An exposed hydrophobic patch ringed by charged residues poses a two-sided chemical problem. A binder has to cover the greasy part closely enough to displace water, while accommodating acids and bases that are costly to bury. Our example is a site on a bacterial DUF5615 domain-containing protein, and the binder is a nanobody. Every binding outcome here is a prediction drawn from modeled complexes, and neither structures nor affinities are measured.

The target sequence: MKFKLDEHLPVELLGELWARGQDADTVADEGMAGAPDAAILPRARDDGRILITMDKGIGDVREYPPELFGGIVLVRPPTSGRKAVQEFLRPRWDALIAHAQPGKLVVVTERGLRVR

The starting nanobody: DVQLVESGGGLVQAGGSLRVSCAASGRIDGEIIMGWFRQAPGKEREFVAAILLDDDETYYADSVKGRFTISRDSAKNTVYLQMNSLKPEDTAVYYCAAVLYSYGSTAFPRLYHFYWGQGTQVTVSS

Co-folded model of the target and the binder:
Amino acid sequence: MKFKLDEHLPVELLGELWARGQDADTVADEGMAGAPDAAILPRARDDGRILITMDKGIGDVREYPPELFGGIVLVRPPTSGRKAVQEFLRPRWDALIAHAQPGKLVVVTERGLRVR
Amino acid sequence: DVQLVESGGGLVQAGGSLRVSCAASGRIDGEIIMGWFRQAPGKEREFVAAILLDDDETYYADSVKGRFTISRDSAKNTVYLQMNSLKPEDTAVYYCAAVLYSYGSTAFPRLYHFYWGQGTQVTVSS
């Protein structure tokens, strides 16, 4: 799968995705820094990449219908420090990767993973 | 702005060893992760190894684990890939890659920049 990390996610996640055979970048187009969520989603779709984000606003299916975008993974860790996010995702990558797909919203929380 | 220069590629027999290096130069405000990708003819570029520059945590593709070792020399801004027990399947152009950020930019929030080297050819003969 191909992923794009939201600029607020720790870049260490790139190494973890790469080691799992995934193609991953971050907001590599520097013109996107500080861009509204509405601008980032079409760019990720056009690049053929699933966006990984912690922004709850992206998860609002009424505003950002998943079927209109390349796929979204919303990560909701219990705490948001750099290492905390990394440690939250380490045991969850396999399930996240298996369920992430274009046109779907995957929500990953401490309680589990949901596909919408 | 930042330049990555690979060196140390070449021809080696199967079972042999080779060390490639990647030197980073230019304006570097912060170094986050450096690593190696490779591309064989007719194939997509694939990940090989990476190292985090704040705590030296390392990552490897399954195909190279136990054979390749990534390391760095922070005094020289250089990353090394020691490749042991080489196989013909390791034949590829090896590209250095880095994710760095710049405080000299007026953009906010901070921008992460991907940089790629020119590549160095590694050929493993049977």
């Amino acid at each position: 799968m191909k992923f794009k990390l939201d600029e607020h996610l720790p870049v260490e996640l790139l190494g973890e995705l790469w080691a799992r055979g995934q193609d991953a970048d971050t907001v590599a187009d520097e013109g996107m820094a500080g861009a509204p969520d509405a601008a980032i989603l079409p760019r990720a779709r056009d690049d053929g990449r699933i966006l990984i984000t912690m922004d709850k606003g992206i998860g609002d299916v009424r505003e950002y219908p998943p079927e209109l975008f390349g796929g979204i993974v919303l990560v909701r860790p219990p705490t948001s420090g750099r290492k905390a996010v990394q440690e939250f995702l380490r045991p969850r990558w396999d399930a996240l990767i298996a369920h992430a797909q274009p046109g779907k919203l995957v929500v990953v929380t401490e309680r589990g993973l949901r596909v919408r | 702005d930042v330049q990555l220069v690979e060196s140390g590629g070449g021809l080696v027999q199967a079972g042999g060893s080779l060390r490639v290096s990647c030197a980073a130069s230019g304006r570097i405000d912060g170094e986050i992760i450096m690593g190696w990708f490779r591309q064989a003819p007719g194939k997509e570029r694939e990940f090989v190894a990476a190292i985090l520059l704040d705590d030296d945590e390392t990552y490897y593709a399954d195909s190279v684990k136990g054979r390749f070792t990534i390391s760095r020399d922070s005094a020289k801004n250089t990353v090394y890939l020691q490749m042991n027990s080489l196989k013909p399947e390791d034949t590829a152009v090896y590209y250095c890659a880095a994710v760095l950020y710049s405080y000299g930019s007026t953009a906010f929030p901070r921008l992460y920049h991907f940089y790629w080297g020119q590549g160095t050819q590694v050929t493993v003969s049977s």

Residues are numbered sequentially along each chain, without an antibody numbering scheme. At the outset, the nanobody's framework residues F37 and F47 rest on the target's W18. In CDR3, Y112 and F114 cover the target's V11, L14, W18 and T26. In CDR2, Y59 lies against a target helix, while D54, D55 and E57 pair with the target's R82, K83 and R90. Each step makes substitutions in the reference, meaning the best design so far, which is initially the starting nanobody.

Step 1 makes two CDR3 substitutions, P to H at position 109 and L to Y at position 111. Against the target, this form is predicted to perform better than the reference. P109 sits against the target's E7, whereas histidine only grazes the target's A33 and G34. L111 has no lasting contact, but tyrosine reaches the target's A33, and the binder's I33 picks up the target's L14. Broader coverage may explain the gain, though neither substitution can claim it alone. Both are carried forward.

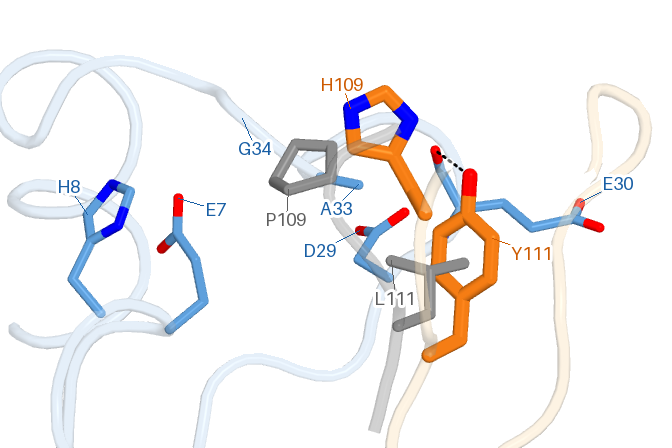
P to H at 109 and L to Y at 111 near the target's E7, E30, A33 and G34, with old side chains gray, new ones orange and target residues blue. Throughout, dashed lines are the polar contacts of just the one model drawn; the text goes by what most predictions agree on, which may be fewer bonds.

Step 2 changes Y to S at position 59 and Y to F at position 112. Under these substitutions, predicted affinity goes down sharply, and no reliable complex emerges. In the reference, Y59 spreads over the target's G15, E16 and A19, a surface serine is probably too small to cover. Y112, which lies on the target's T26, gives up only its hydroxyl. Either change could be responsible.

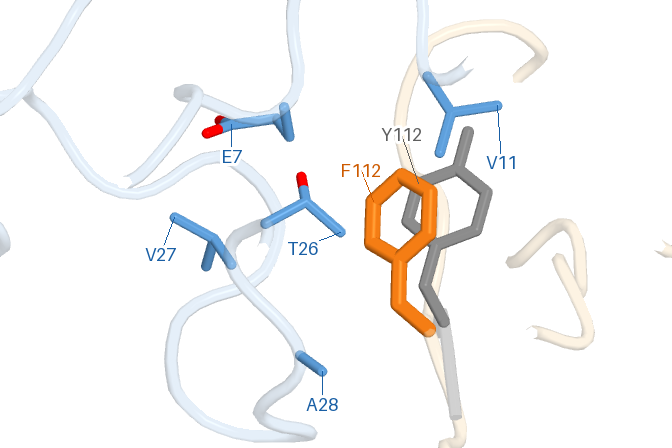
Y to F at 112, overlaid on the reference pose, near the target's V11, T26 and V27.

Step 3 brings A to S at position 50 and F to W at position 114. Relative to the reference, the pair probably binds far worse. Both original residues touch the target's W18, and F114 also meets the target's L14 and D25. The variant has no dependable pose to inspect, but a new hydroxyl and a bulkier ring might each disturb a snug hydrophobic fit.

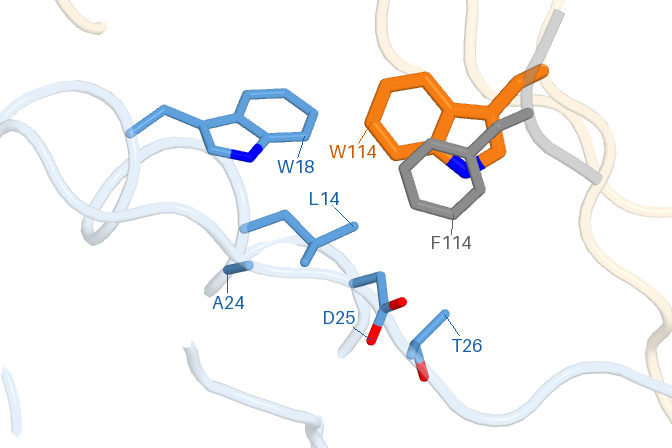
F to W at 114 beside the target's L14, W18 and D25.

Step 4 changes Y to D at position 111, Y to F at position 112 and F to Q at position 114. As a result, much of the predicted affinity is lost. The polar newcomers at 111 and 114 find no steady partners, and the binder shifts, with F112 now on the target's V11 and A28. The binder's Y101 and Y103 form new hydrogen bonds, but its I32 and I33 leave the target's V11 and L14. Those bonds seem a poor exchange for hydrophobic coverage.

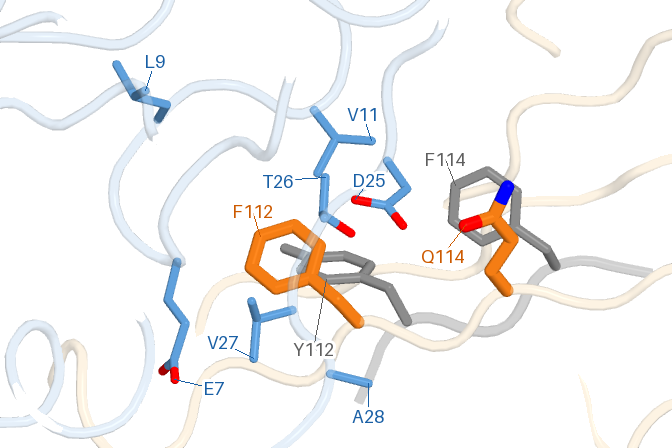
Y to F at 112 and F to Q at 114, with the target's V11, D25, T26 and A28.

Step 5 combines Y to S at position 59 with Y to L at position 111. With these in place, the modeled binder appears to underperform the reference badly, and its placement is uncertain. The substitutions remove the rings that cover the target's G15, E16 and A19 on one side and its A33 on the other. Serine at 59 is shared with step 2, which raises suspicion without isolating it.

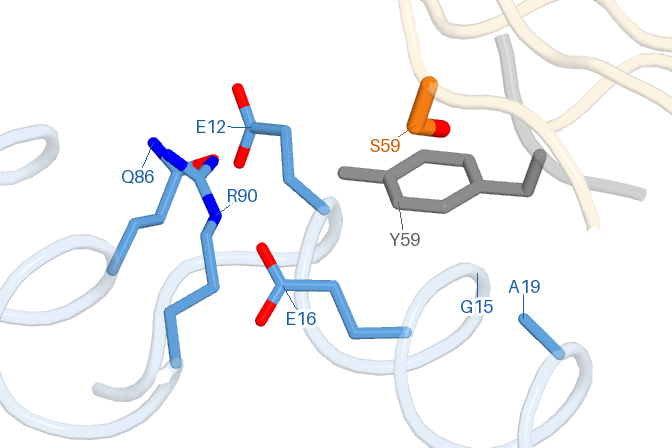
Y to S at 59 facing the target's G15, E16, A19 and Q86.

Step 6 tries L to Y at position 52 and Y to F at position 112. This form is predicted to perform far worse against the target, with no trustworthy pose. In the reference, CDR2's L52 leans on the target's E12, and Y112 on the target's T26. Adding a hydroxyl-bearing ring at one spot and removing a hydroxyl at the other could each matter, and the contacts cannot say which does.

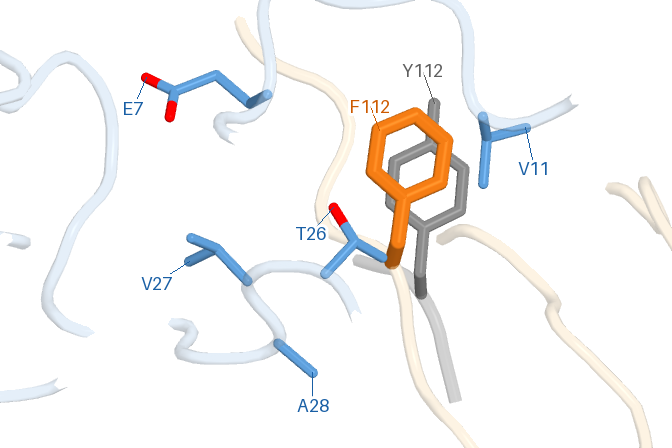
Y to F at 112 near the target's V11, T26 and A28.

Step 7 changes L to H at position 52 and H to T at position 109. Under this pair, computed affinity falls steeply, and the model settles on no clear arrangement. H109 only brushes the target's A33 and G34, so it has little direct contact to lose. Histidine may be a poor stand-in for leucine's nonpolar contact with the target's E12, although threonine could also alter the CDR3 loop.

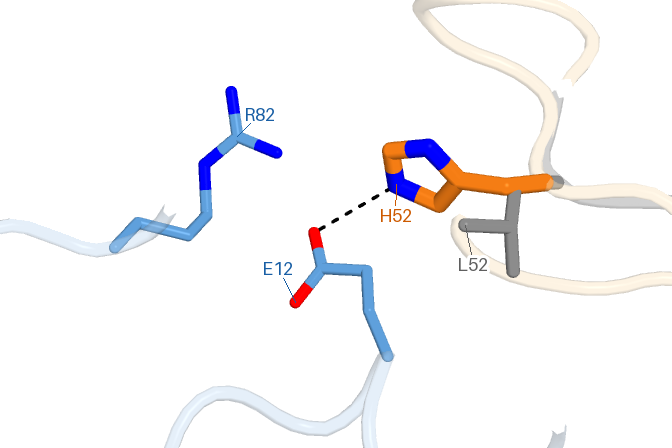
L to H at 52 beside the target's E12 and R82.

Step 8 introduces I to L at position 33, in CDR1, and F to M at position 114. Relative to the reference, the modeled variant probably binds better. Leucine keeps the target's W18 and exchanges its L14 for V11, while methionine retains only W18 among phenylalanine's partners. The binder's E31 and E57 gain salt bridges to the target's R82 and K83, although its I32, A50 and Y59 each give up some packing. Both new side chains remain hydrophobic, and their different shapes may let the binder seat more comfortably. This becomes the reference.

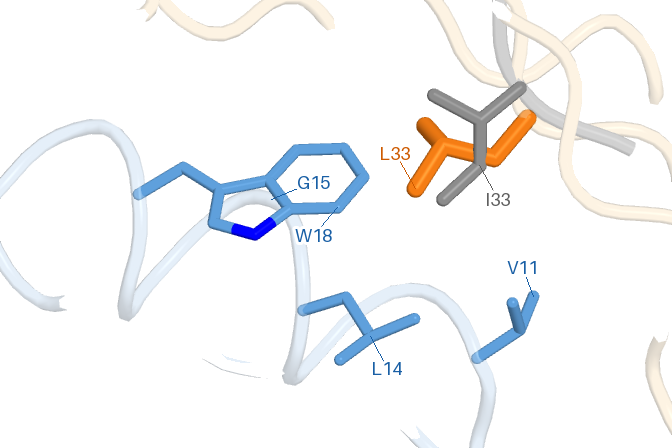
I to L at 33 among the target's V11, L14, G15 and W18.

Step 9 changes Y to F at position 103 and H to Y at position 113, both in CDR3. The result is a large loss of predicted affinity and no credible pose. Y103 has no stable target contact in the reference, and H113 just skims the target's A28 and D29. Such sparse contacts do not explain the drop.

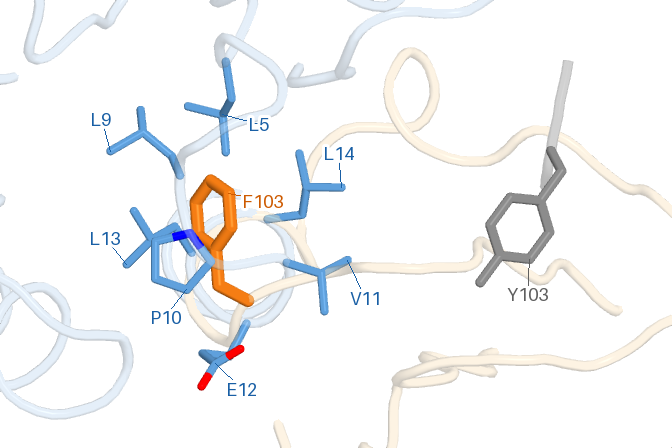
Y to F at 103, overlaid on the reference pose, near the target's P10, V11 and E12.

Step 10 makes Y to N at position 112 and H to F at position 113. With these in place, the binder is expected to fall far short of the reference, and it docks nowhere convincingly. Asparagine is unlikely to replace the broad ring that Y112 lays on the target's V11 and T26. As in step 9, a larger aromatic also replaces H113 beside the target's A28 and D29, so that histidine may matter more than its light contact suggests.

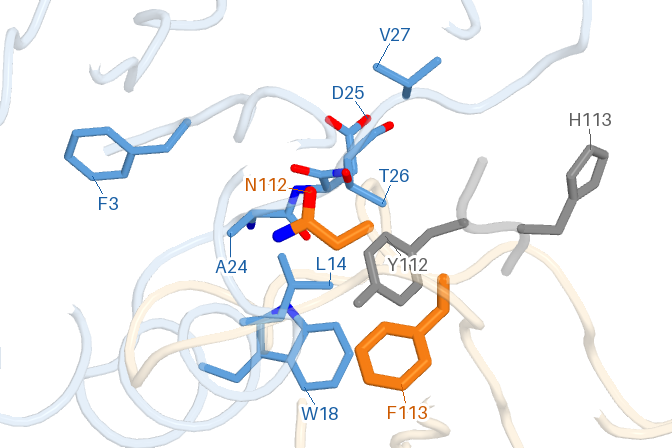
Y to N at 112 and H to F at 113, overlaid on the reference pose, with the target's W18, T26 and V27.

Step 11 changes D to S at position 54, D to T at position 55 and Y to L at position 111. Against the target, this form is predicted to perform on a par with the reference, which stays in place. The aspartates' salt bridges to the target's R82 and K83 disappear, as does the one from the binder's E57 to K83. Leucine loses tyrosine's hydrogen bond to the target's E30 but still covers E30 and A33. These polar links appear dispensable, perhaps because water competes for them. Tolerance of leucine here also points toward position 59 as the trouble in step 5.

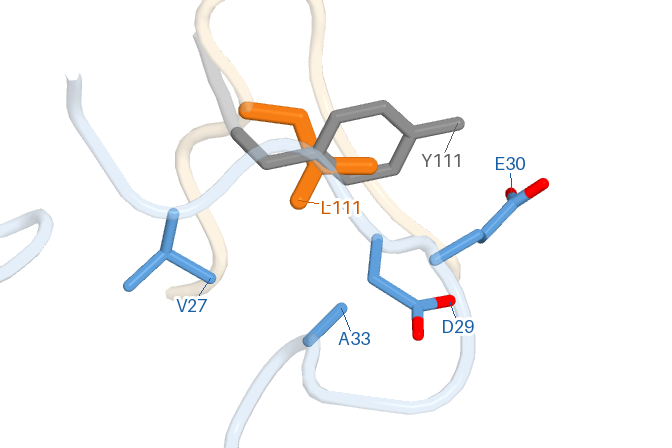
Y to L at 111 against the target's D29, E30 and A33.

Step 12 pairs L to D at position 33 with R to K at position 110. Under these substitutions, modeled affinity goes down a long way, leaving no well-defined complex. R110 has no steady target partner, and lysine preserves its charge. The likelier culprit is aspartate, which puts a charge where L33 touches the target's nonpolar V11 and W18.

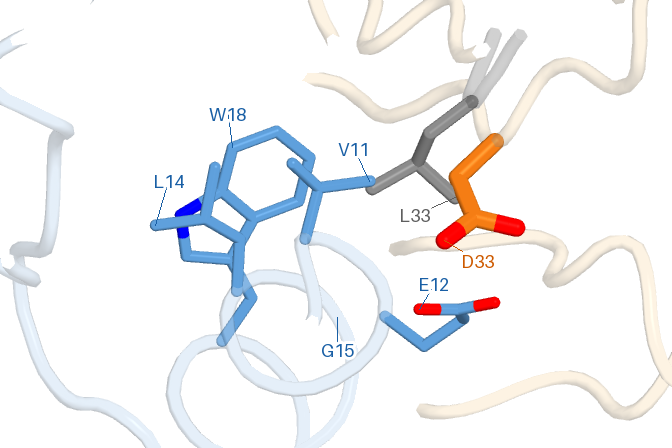
L to D at 33 amid the target's V11, E12, L14 and W18.

Step 13 changes E to N at position 57 and Y to S at position 103. The variant probably binds about the same in the model, so the reference is retained. Asparagine drops E57's salt bridges to the target's K83 and R90 and its hydrogen bond to Q86, but also removes a like-charge encounter with the target's E16. These effects may cancel. Neither residue at 103 holds onto the target, and tolerance of serine there casts more suspicion on position 113 in step 9.

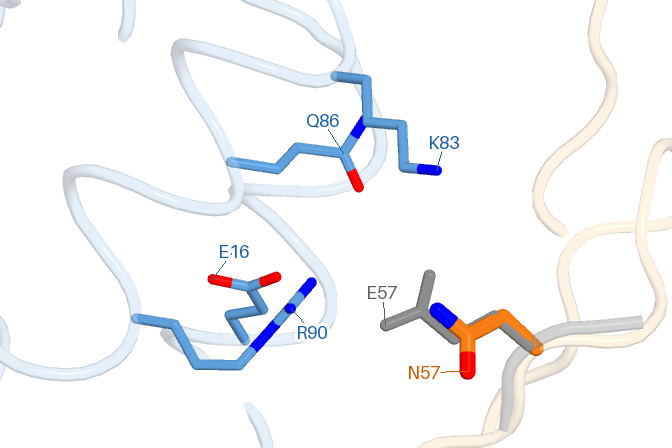
E to N at 57 near the target's E16, K83, Q86 and R90.

Step 14 substitutes L to W at position 52 and Y to H at position 112. As a result, predicted affinity is heavily reduced, and the pose becomes unreliable. Tryptophan may be too large for leucine's place against the target's E12, while histidine offers a smaller, more polar ring to the target's V11 and T26. Their effects cannot be separated.

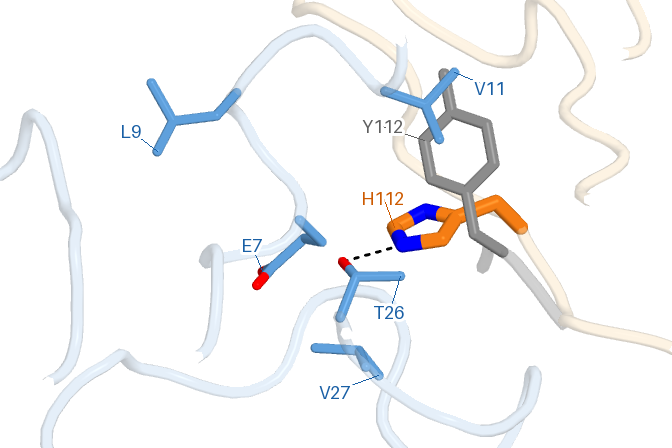
Y to H at 112 beside the target's V11, T26 and V27.

Step 15 changes E to I at position 31 and L to N at position 52. With these in place, the modeled binder appears to underperform the reference. Isoleucine loses E31's packing and salt bridge with the target's R82, though it also ends a repulsion from the target's E12. Asparagine hardly reaches E12. The binder's I32 regains the target's V11, but its L33 leaves V11 and W18, and its D55 parts from the target's K83, suggesting a looser fit overall.

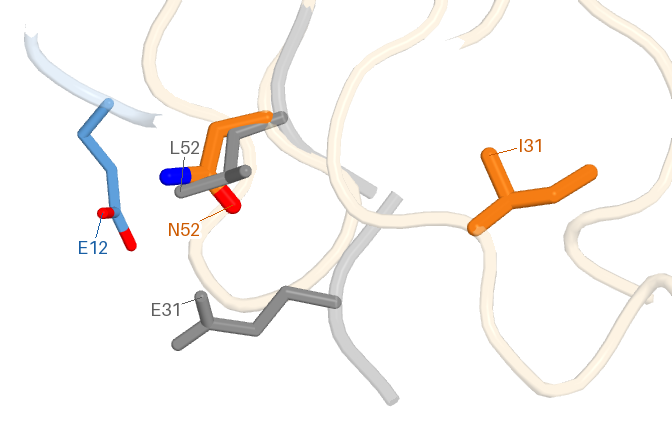
E to I at 31 and L to N at 52 near the target's E12, with the old binder overlaid on the new pose.

Step 16 makes I to A at position 32, L to F at position 52 and G to T at position 104. Against the target, this form is predicted to outperform the reference. Position 32 has no regular contact before or after. Phenylalanine keeps leucine's contact with the target's E12, and threonine rests on the target's E30, which glycine scarcely touches. The binder's L33 moves from the target's V11 to E12, while its D54 loses the salt bridge to the target's R82. Fuller packing against the glutamates' carbon chains is a plausible explanation, though the credit is shared. All three substitutions are kept.

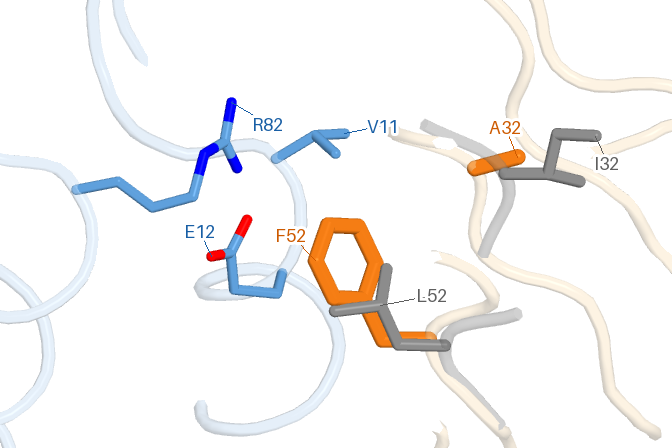
L to F at 52 and I to A at 32, with the target's V11, E12 and R82.

Step 17 changes L to Y at position 33 and Y to S at position 59. Under this pair, predicted affinity plunges, and no convincing pose remains. Tyrosine may crowd the space L33 fills against the target's E12, L14 and W18. Serine again removes Y59's ring from the target's G15 and E16, along with the hydroxyl that now bonds to the target's Q86.

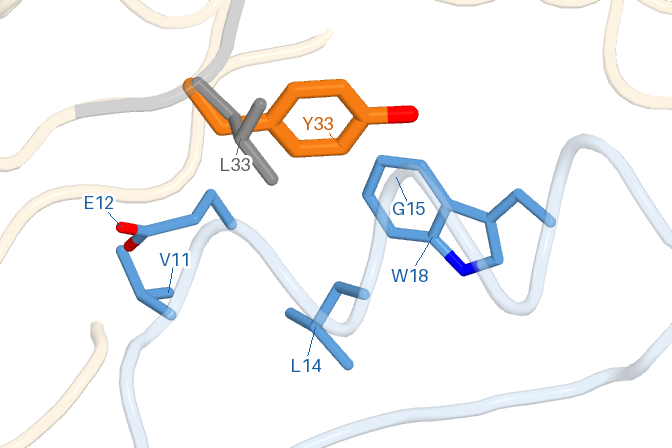
L to Y at 33, overlaid on the reference pose, among the target's E12, L14 and W18.

The best design overall comes from step 16. It carries A32, L33, F52, T104, H109, Y111 and M114, has a confidently modeled interface, and is predicted to bind far better than the starting nanobody.

Its sequence: DVQLVESGGGLVQAGGSLRVSCAASGRIDGEALMGWFRQAPGKEREFVAAIFLDDDETYYADSVKGRFTISRDSAKNTVYLQMNSLKPEDTAVYYCAAVLYSYTSTAFHRYYHMYWGQGTQVTVSS

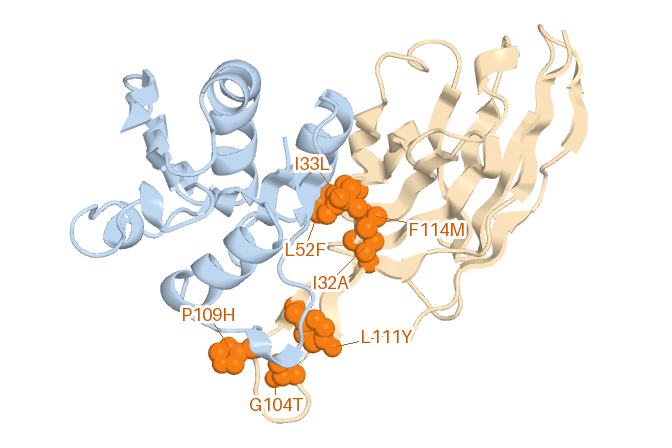
The final complex, with the target pale blue, the binder pale orange and side chains that differ from the start shown as orange spheres.

For this target, the predictions favor a close-fitting hydrophobic cover over W18 and L14, supplied by the binder's L33, F37, F47, A50, V99 and M114. Leucine at 33 and methionine at 114 suit it, whereas variants with charged, polar or larger aromatic replacements there fare poorly. Around that center, they favor keeping Y59 against the target's G15 and E16, Y112 against its V11 and T26, and the binder's H113. Position 52 does best with nonpolar leucine or phenylalanine against the target's E12. Along the target's E30, A33 and G34, the favored set is T104, H109 and Y111, with leucine tolerated at 111.

The binder's acids at 54, 55 and 57 look negotiable, while E31 is worth retaining on weaker evidence. Because every step combines substitutions, these preferences remain inferences. The predictions chiefly argue against putting charge or excess bulk into the hydrophobic center, shrinking the flanking tyrosines at 59 and 112, or placing polar side chains at 52.